Designing a nanobody against a DUF306 protein

An arginine on a beta strand, next in sequence to a tryptophan, is the landmark of this site on the DUF306 domain-containing protein of Sphingomonas pseudosanguinis. Its side chain offers both a positive tip and a long stem for a partner to lean against.

Target sequence: MKCKLLLLCLLASCGSQEREVWTSVAMDGRRRSGFEIVTQDGQIVAGFDGCNRWAVSAQKDMINTELEECASDPLRAAYWALVRDGGAKPVRQERQLLLRRSGHQGIFIPKQ

Starting nanobody: QVQLVESGGGLVQAGGSLRLSCTASGYTFRIASMAWYRQAPGKERELVAAINRGGIPNYADSVKGRFTISRDNTKNTVSLQMDSLKPEDTAVYYCNAARFRSGSYDLLDFWGQGTQVTVSS

The predicted pose of the binder on its target:
């Protein structure tokens, strides 16, 4: 919900930007689909690590994740390096969302 | 209304054992993941143990081999058996139930009020 100054809309909070879901096409220079991130107000607030969904909890800075057993995936650690602890600042370039942090990189496109 | 109620906390000497229990009402826990988190003073709340809807457990490295999580879906109960307790296990322990709405990133999570565990030297 977006914040409006109009008296006609008396919402108590400034509106947030709509959430956008992005899906991976590359991770650390390798073609890799199946990772997802969700952005809101320029911040990463949820995603999918190839195995478990996760989201920032209403309990402030905590992250809640699904807790399924995961097959080994060396790029999952790279994904978490990009998204944990507030995450890399996402950079939008044309139809792509780029993440870079701590020697890792991810390229994402909008999910249908 | 969903309510999670923890019990079983208390004071115990190092090397001792406690069993925490959490009972849920007002929600179908058969399809939820259940977990125990803990928070020591001045620290972030951290995952201790979790058990998915299929009964597969997952543990923080610091508690593996000492703690055992289990669930009883007929009683909507999750338990944490804590053995070989150490002073660094001292914290408030919180029960958590969480699930995502199907096909989405909408998180529905519930938390208990917490139960104190204190491990003395």
């Amino acid at each position: 919900m977006k914040c409006k100054l109009l008296l006609l809309c008396l919402l108590a909070s400034c509106g947030s930007q709509e959430r956008e879901v992005w899906t991976s096409v590359a991770m650390d220079g390798r073609r890799r689909s199946g990772f997802e991130i969700v952005t809101q107000d320029g911040q990463i607030v949820a995603g999918f690590d190839g195995c478990n969904r996760w989201a920032v909890s209403a309990q402030k800075d905590m992250i809640n994740t699904e807790l399924e057993e995961c097959a080994s995936d060396p790029l999952r650690a790279a994904y978490w390096a990009l998204v944990r602890d507030g995450g890399a600042k996402p950079v939008r370039q044309e139809r792509q969302l780029l993440l870079r942090r701590s020697g890792h990189q991810g390229i994402f496109i909008p999910k249908q | 209304q969903v309510q999670l109620v923890e019990s079983g906390g208390g004071l115990v000497q190092a090397g001792g054992s406690l069993r925490l229990s959490c009972t849920a009402s007002g929600y179908t826990f058969r399809i939820a993941s259940m977990a125990w988190y803990r928070q020591a003073p001045g620290k972030e709340r951290e995952l201790v143990a979790a058990i998915n809807r299929g009964g597969i457990p997952n543990y923080a490295d610091s508690v593996k081999g000492r703690f055992t999580i289990s669930r009883d879906n007929t009683k909507n109960t999750v338990s944490l058996q804590m053995d070989s307790l150490k002073p660094e296990d001292t914290a408030v322990y919180y029960c958590n139930a969480a699930r995502f709405r199907s096909g989405s990133y909408d998180l529905l999570d519930f938390w208990g009020q917490g139960t104190q565990v204190t491990v003395s030297s």

Residues are numbered sequentially along each chain, without an antibody scheme. Every structure here is predicted, and every outcome comes from comparing computed interfaces, so nothing is measured.

At the start, the binder's F100 and Y105, both in CDR3, lie against that arginine, the target's R53. CDR2 meets target L67 and E68, and the framework covers target M62. Each step makes replacements in the baseline, the best design so far.

Step 1. What does P57->T do in CDR2? Result: the design ranks better and becomes the baseline. Neither residue holds a steady target contact, but the pose shifts: binder S33 gains a hydrogen bond to the backbone of target T65, while binder R101 loses its bond to target R53. Removing the rigid proline may let the nanobody settle differently.

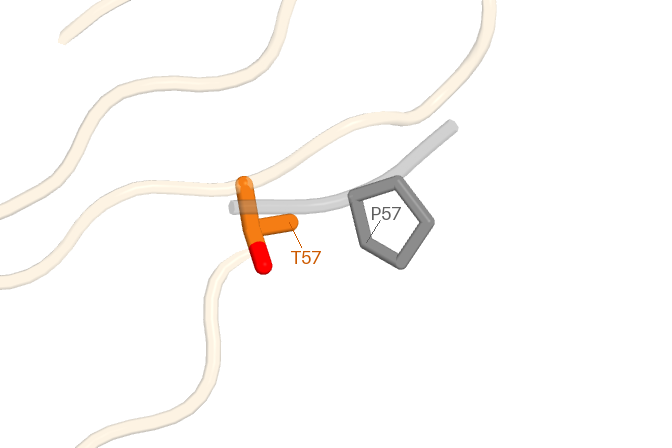
P57->T, with the old side chain gray and the new one orange; target residues, blue in close-ups, are too distant to appear here. Each close-up shows one of several predicted models, with close polar atoms joined by dashes; the description keeps to bonds found in a majority of the models.

Step 2. How about N58->T in CDR2 with D106->Y in CDR3? Result: the ranking is about level, and the baseline stays. Either residue at 58 only grazes target L67. At 106, a salt bridge to target R19 gives way to packing against the same arginine, perhaps an even trade.

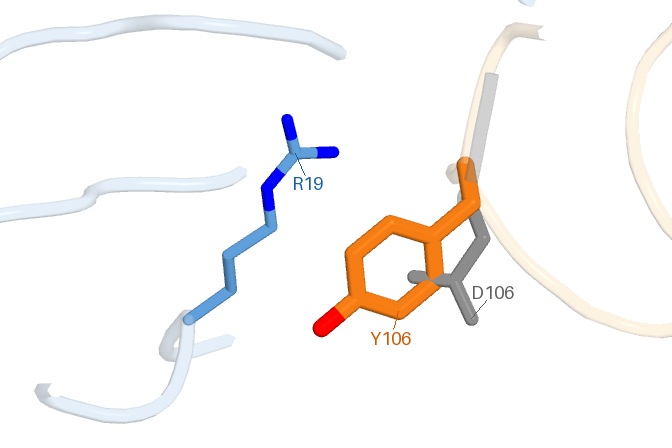
D106->Y beside target R19.

Step 3. What follows from F100->E and D109->L, both in CDR3? Result: this variant ranks far worse and is dropped. No reliable pose emerges, so only the old contacts can guide us. F100 rests on target R53, W54, A55 and T65, whereas D109 hardly reaches the target. Exchanging that ring for a charge is the likelier cause, though the replacements are not separated.

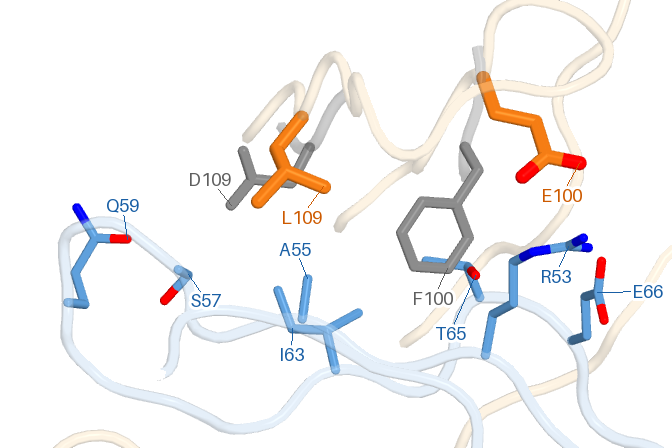
F100->E and D109->L, with target R53, A55, S57, Q59 and I63.

Step 4. Suppose we pair N52->V in CDR2 with F100->Y? Result: the pair ranks worse and is set aside. Valine cannot make the hydrogen bonds that N52 offers the backbone of target E66 and L67. Y100 still lies on target R53, W54 and A55 and adds bonds to the target backbone, but the pose moves and binder S33 leaves target T65. Either replacement could be responsible.

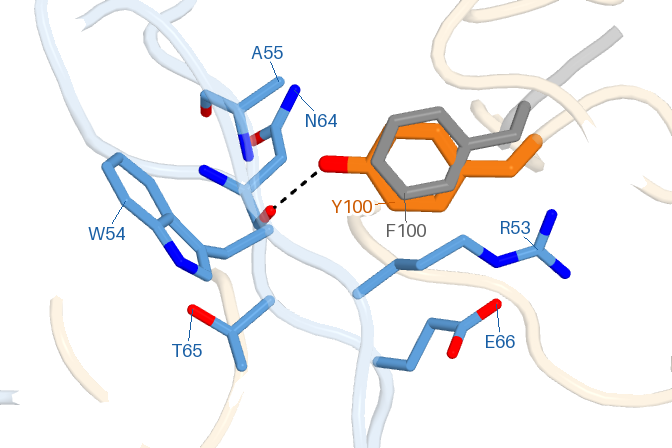
F100->Y among target R53, W54, A55 and N64.

Step 5. What of S33->T in CDR1 with Y105->F in CDR3? Result: there is no clear change, so neither is kept. Position 33 loses its hydrogen bond to target T65, and position 105 its bond to target E36. The phenylalanine still covers target V38, A46, G47 and R53, suggesting that the ring matters more than the hydroxyl, although new framework packing on target M62 may offset a loss.

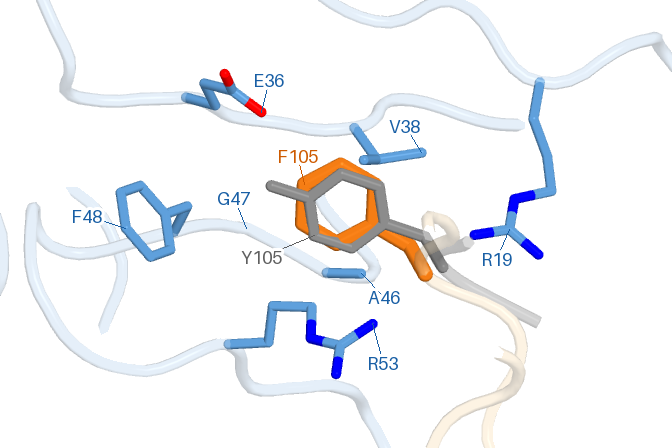
Y105->F with target E36, V38, A46, G47, F48 and R53.

Step 6. Where does S104->Q, in CDR3, leave us? Result: it ranks about the same, and the baseline stands. The serine's backbone hydrogen bond to target R53 disappears, and glutamine merely brushes target E36, R53 and K111. That bond seems dispensable here.

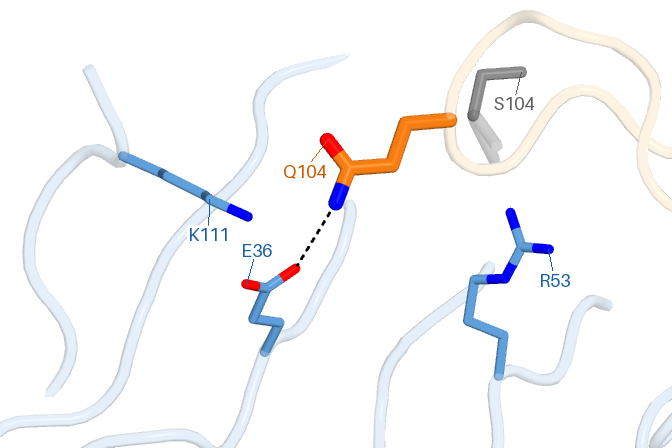
S104->Q near target E36, R53 and K111.

Step 7. How do the neighbouring replacements S104->R and Y105->R fare? Result: they rank far worse and are discarded. The variant cannot be placed on the target with confidence. In the baseline, Y105 lies across target V21, V38, A46, G47 and R53; two arginines plausibly sacrifice that fit while bringing positive charge toward target R19 and R53.

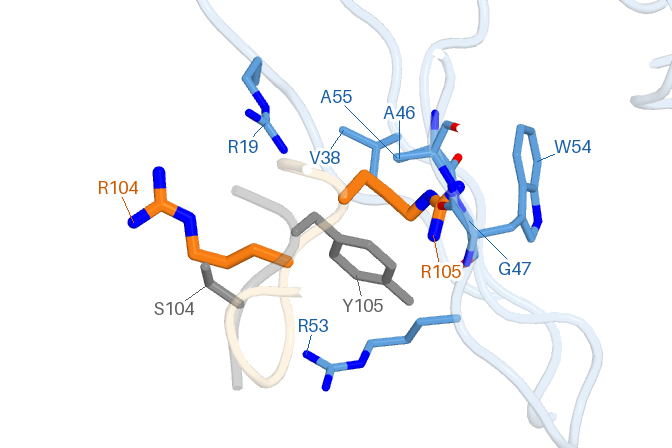
S104->R and Y105->R laid onto the earlier design's pose, with target R19, V38, A46, G47 and R53.

Step 8. What happens with S102->G and G103->D in CDR3? Result: the design ranks better, and both enter the baseline. S102 has no lasting contact, but G102 forms a backbone hydrogen bond to target R53. Position 103 only skims that arginine before and after. Moving the flexible glycine may help the loop turn toward the target, but neither replacement can take sole credit.

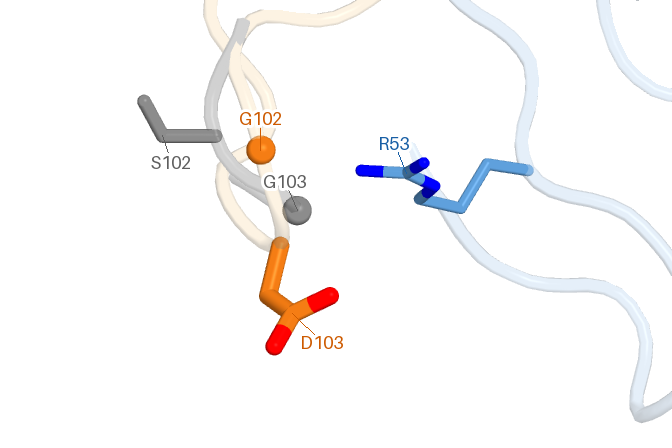
S102->G and G103->D beside target R53.

Step 9. And N52->I in CDR2, together with L108->I in CDR3? Result: the combination ranks worse and is not kept. I52 still leans on target L67 but loses the hydrogen bond to the backbone of target E66. Position 108 has no steady contact in either form, so the missing bond is the more likely explanation.

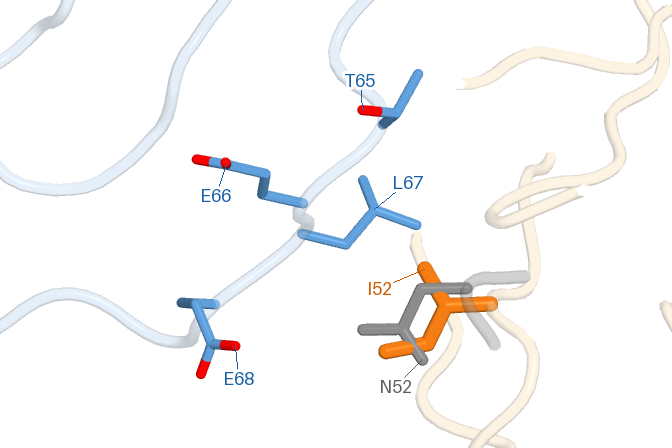
N52->I beside target T65, E66, L67 and E68.

Step 10. What if L108->I comes instead with N96->L, at the base of CDR3? Result: this version ranks better, and both replacements join the baseline. Where asparagine scarcely reaches target I63, leucine packs against it, although binder F100 loses touch with target T65. I108 still makes no steady contact. The new hydrophobic pairing probably explains the gain, but N96->L is not tested alone.

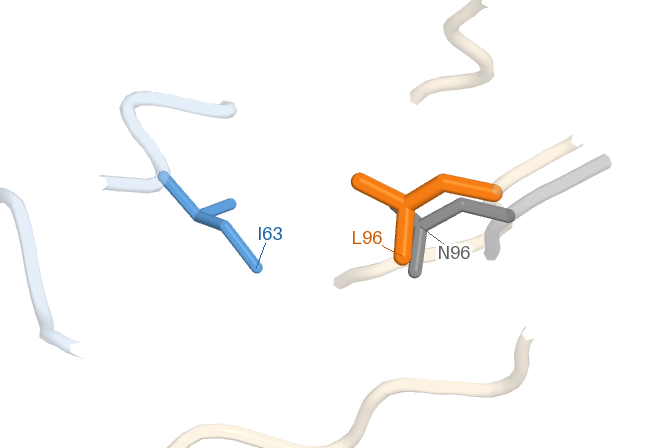
N96->L beside target I63.

Step 11. How does CDR3 respond to F100->I and L107->Y? Result: the design ranks far worse, leaving the baseline unchanged. There is no trustworthy pose to inspect. F100 and L107 normally cover adjoining parts of the target, sharing its A55, with L107 extending to its S57 and I63. A smaller, branched residue at one position and a bulkier ring at the other may spoil that fit.

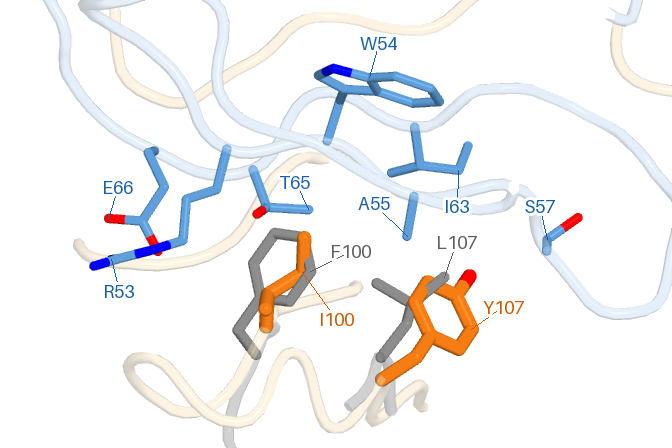
F100->I and L107->Y, with target R53, W54, A55, S57 and I63.

Step 12. What does a charge reversal in CDR3, R99->D, bring? Result: it ranks far worse and is rejected. R99 only grazes target T65, and aspartate has no steady contact, so local contacts do not explain the size of the drop. The pose shifts, costing binder S33 and Y37 their hydrogen bonds to the target backbone. Perhaps the arginine supports the loop's shape.

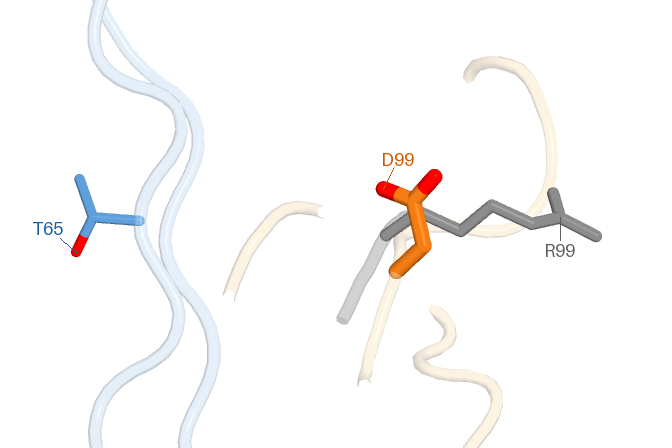
R99->D near target T65.

Step 13. How do S104->R and Y105->R behave on the present baseline? Result: again they rank far worse and are dropped. R104 forms a salt bridge with target E66 but sits near the positive target R53. R105 keeps target V21 and V38, loses the rest of the tyrosine's packing and approaches target K111. Lost packing and charge repulsion probably both contribute.

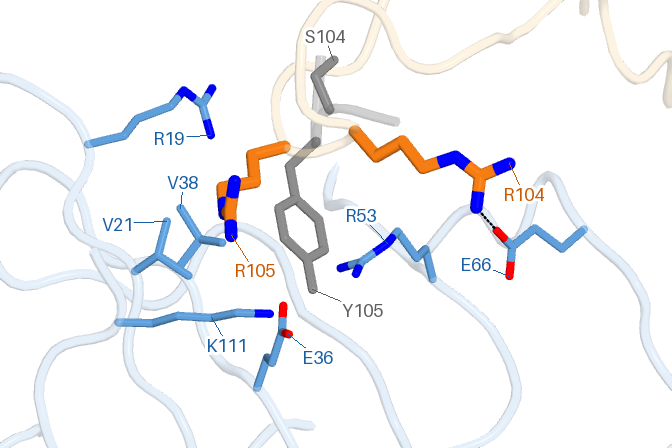
S104->R and Y105->R, with target V21, V38, R53, E66 and K111.

Step 14. What comes of D103->G and D106->E in CDR3? Result: the variant ranks far worse, and the baseline holds. G103 gains a backbone hydrogen bond to target R53, but the longer acid at 106 loses the salt bridge to target R19. The pose changes, also breaking the bridge from binder R45 to target D61. Since step 2 gives up the R19 bridge at no clear cost, the wider rearrangement may matter more.

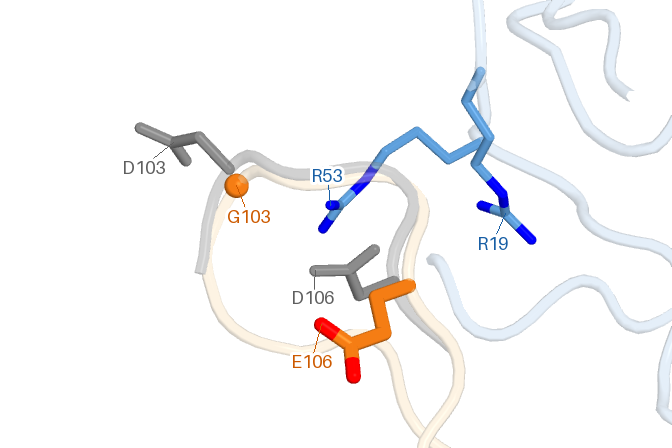
D103->G and D106->E, with target R19 and R53.

Step 15. What if Y105->R is paired with D103->T? Result: this too ranks far worse and is left behind. Position 103 remains marginal. R105 makes a salt bridge with target E36, yet abandons target A46, G47, F48 and R53 and lies near target K111. With S104 intact, suspicion falls more firmly on exchanging the ring for arginine.

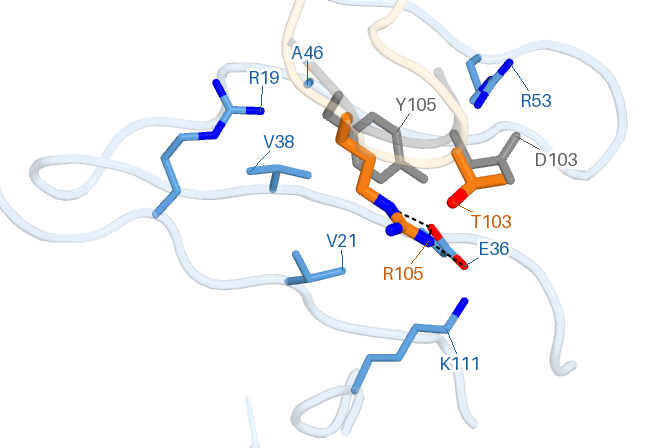
D103->T and Y105->R, with target E36, V38, A46, R53 and K111.

Step 16. What does N52->I do by itself? Result: the design ranks far worse, so asparagine stays. Isoleucine loses the hydrogen bond to the backbone of target E66 and only brushes target I63, T65 and L67. The nanobody shifts, and its S33 and Y37 lose their bonds to the target backbone. This single replacement suggests that the asparagine's amide helps anchor the whole pose.

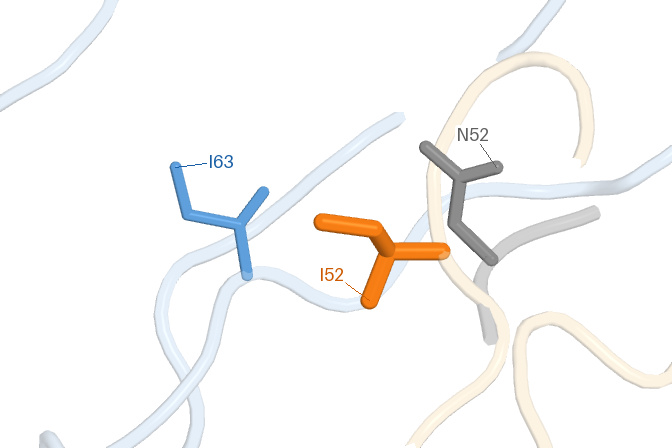
N52->I near target I63, with the old binder laid onto the new pose.

The best design is the baseline from step 10, carrying P57->T, N96->L, S102->G, G103->D and L108->I. It ranks far better than the start, and its interface is predicted with confidence.

Final nanobody: QVQLVESGGGLVQAGGSLRLSCTASGYTFRIASMAWYRQAPGKERELVAAINRGGITNYADSVKGRFTISRDNTKNTVSLQMDSLKPEDTAVYYCLAARFRGDSYDLIDFWGQGTQVTVSS

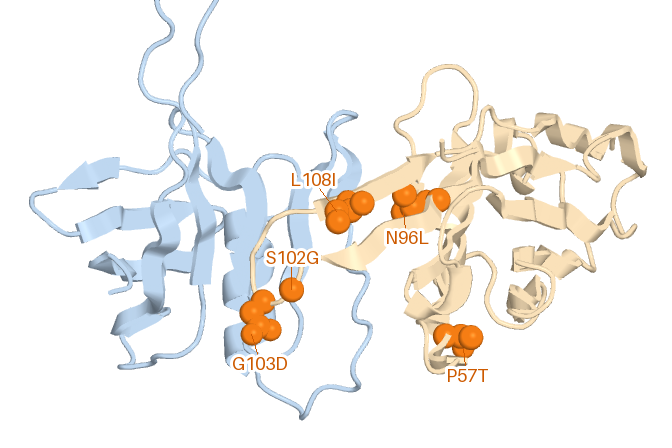
The final complex, with the target pale blue, the binder pale orange and side chains that differ from the start as orange spheres.

So what does this target want from a binder? The predictions favor aromatic rings around target R53: phenylalanine at binder position 100, and tyrosine or perhaps phenylalanine at 105. They favor leucines at 96 and 107 against target I63, and a CDR3 turn whose backbone reaches target R53, as it does with G102 and D103. Along the target's T65 to L67 loop, they favor small polar partners, above all binder N52, with threonine preferred to proline at binder position 57. Salt bridges from binder D106 to target R19 and binder R45 to target D61 complete the modelled interface.

The same predictions argue against branched hydrophobic residues at binder position 52, aspartate at 99 and, on the evidence of paired replacements, arginine at 105 or loss of the ring at 100.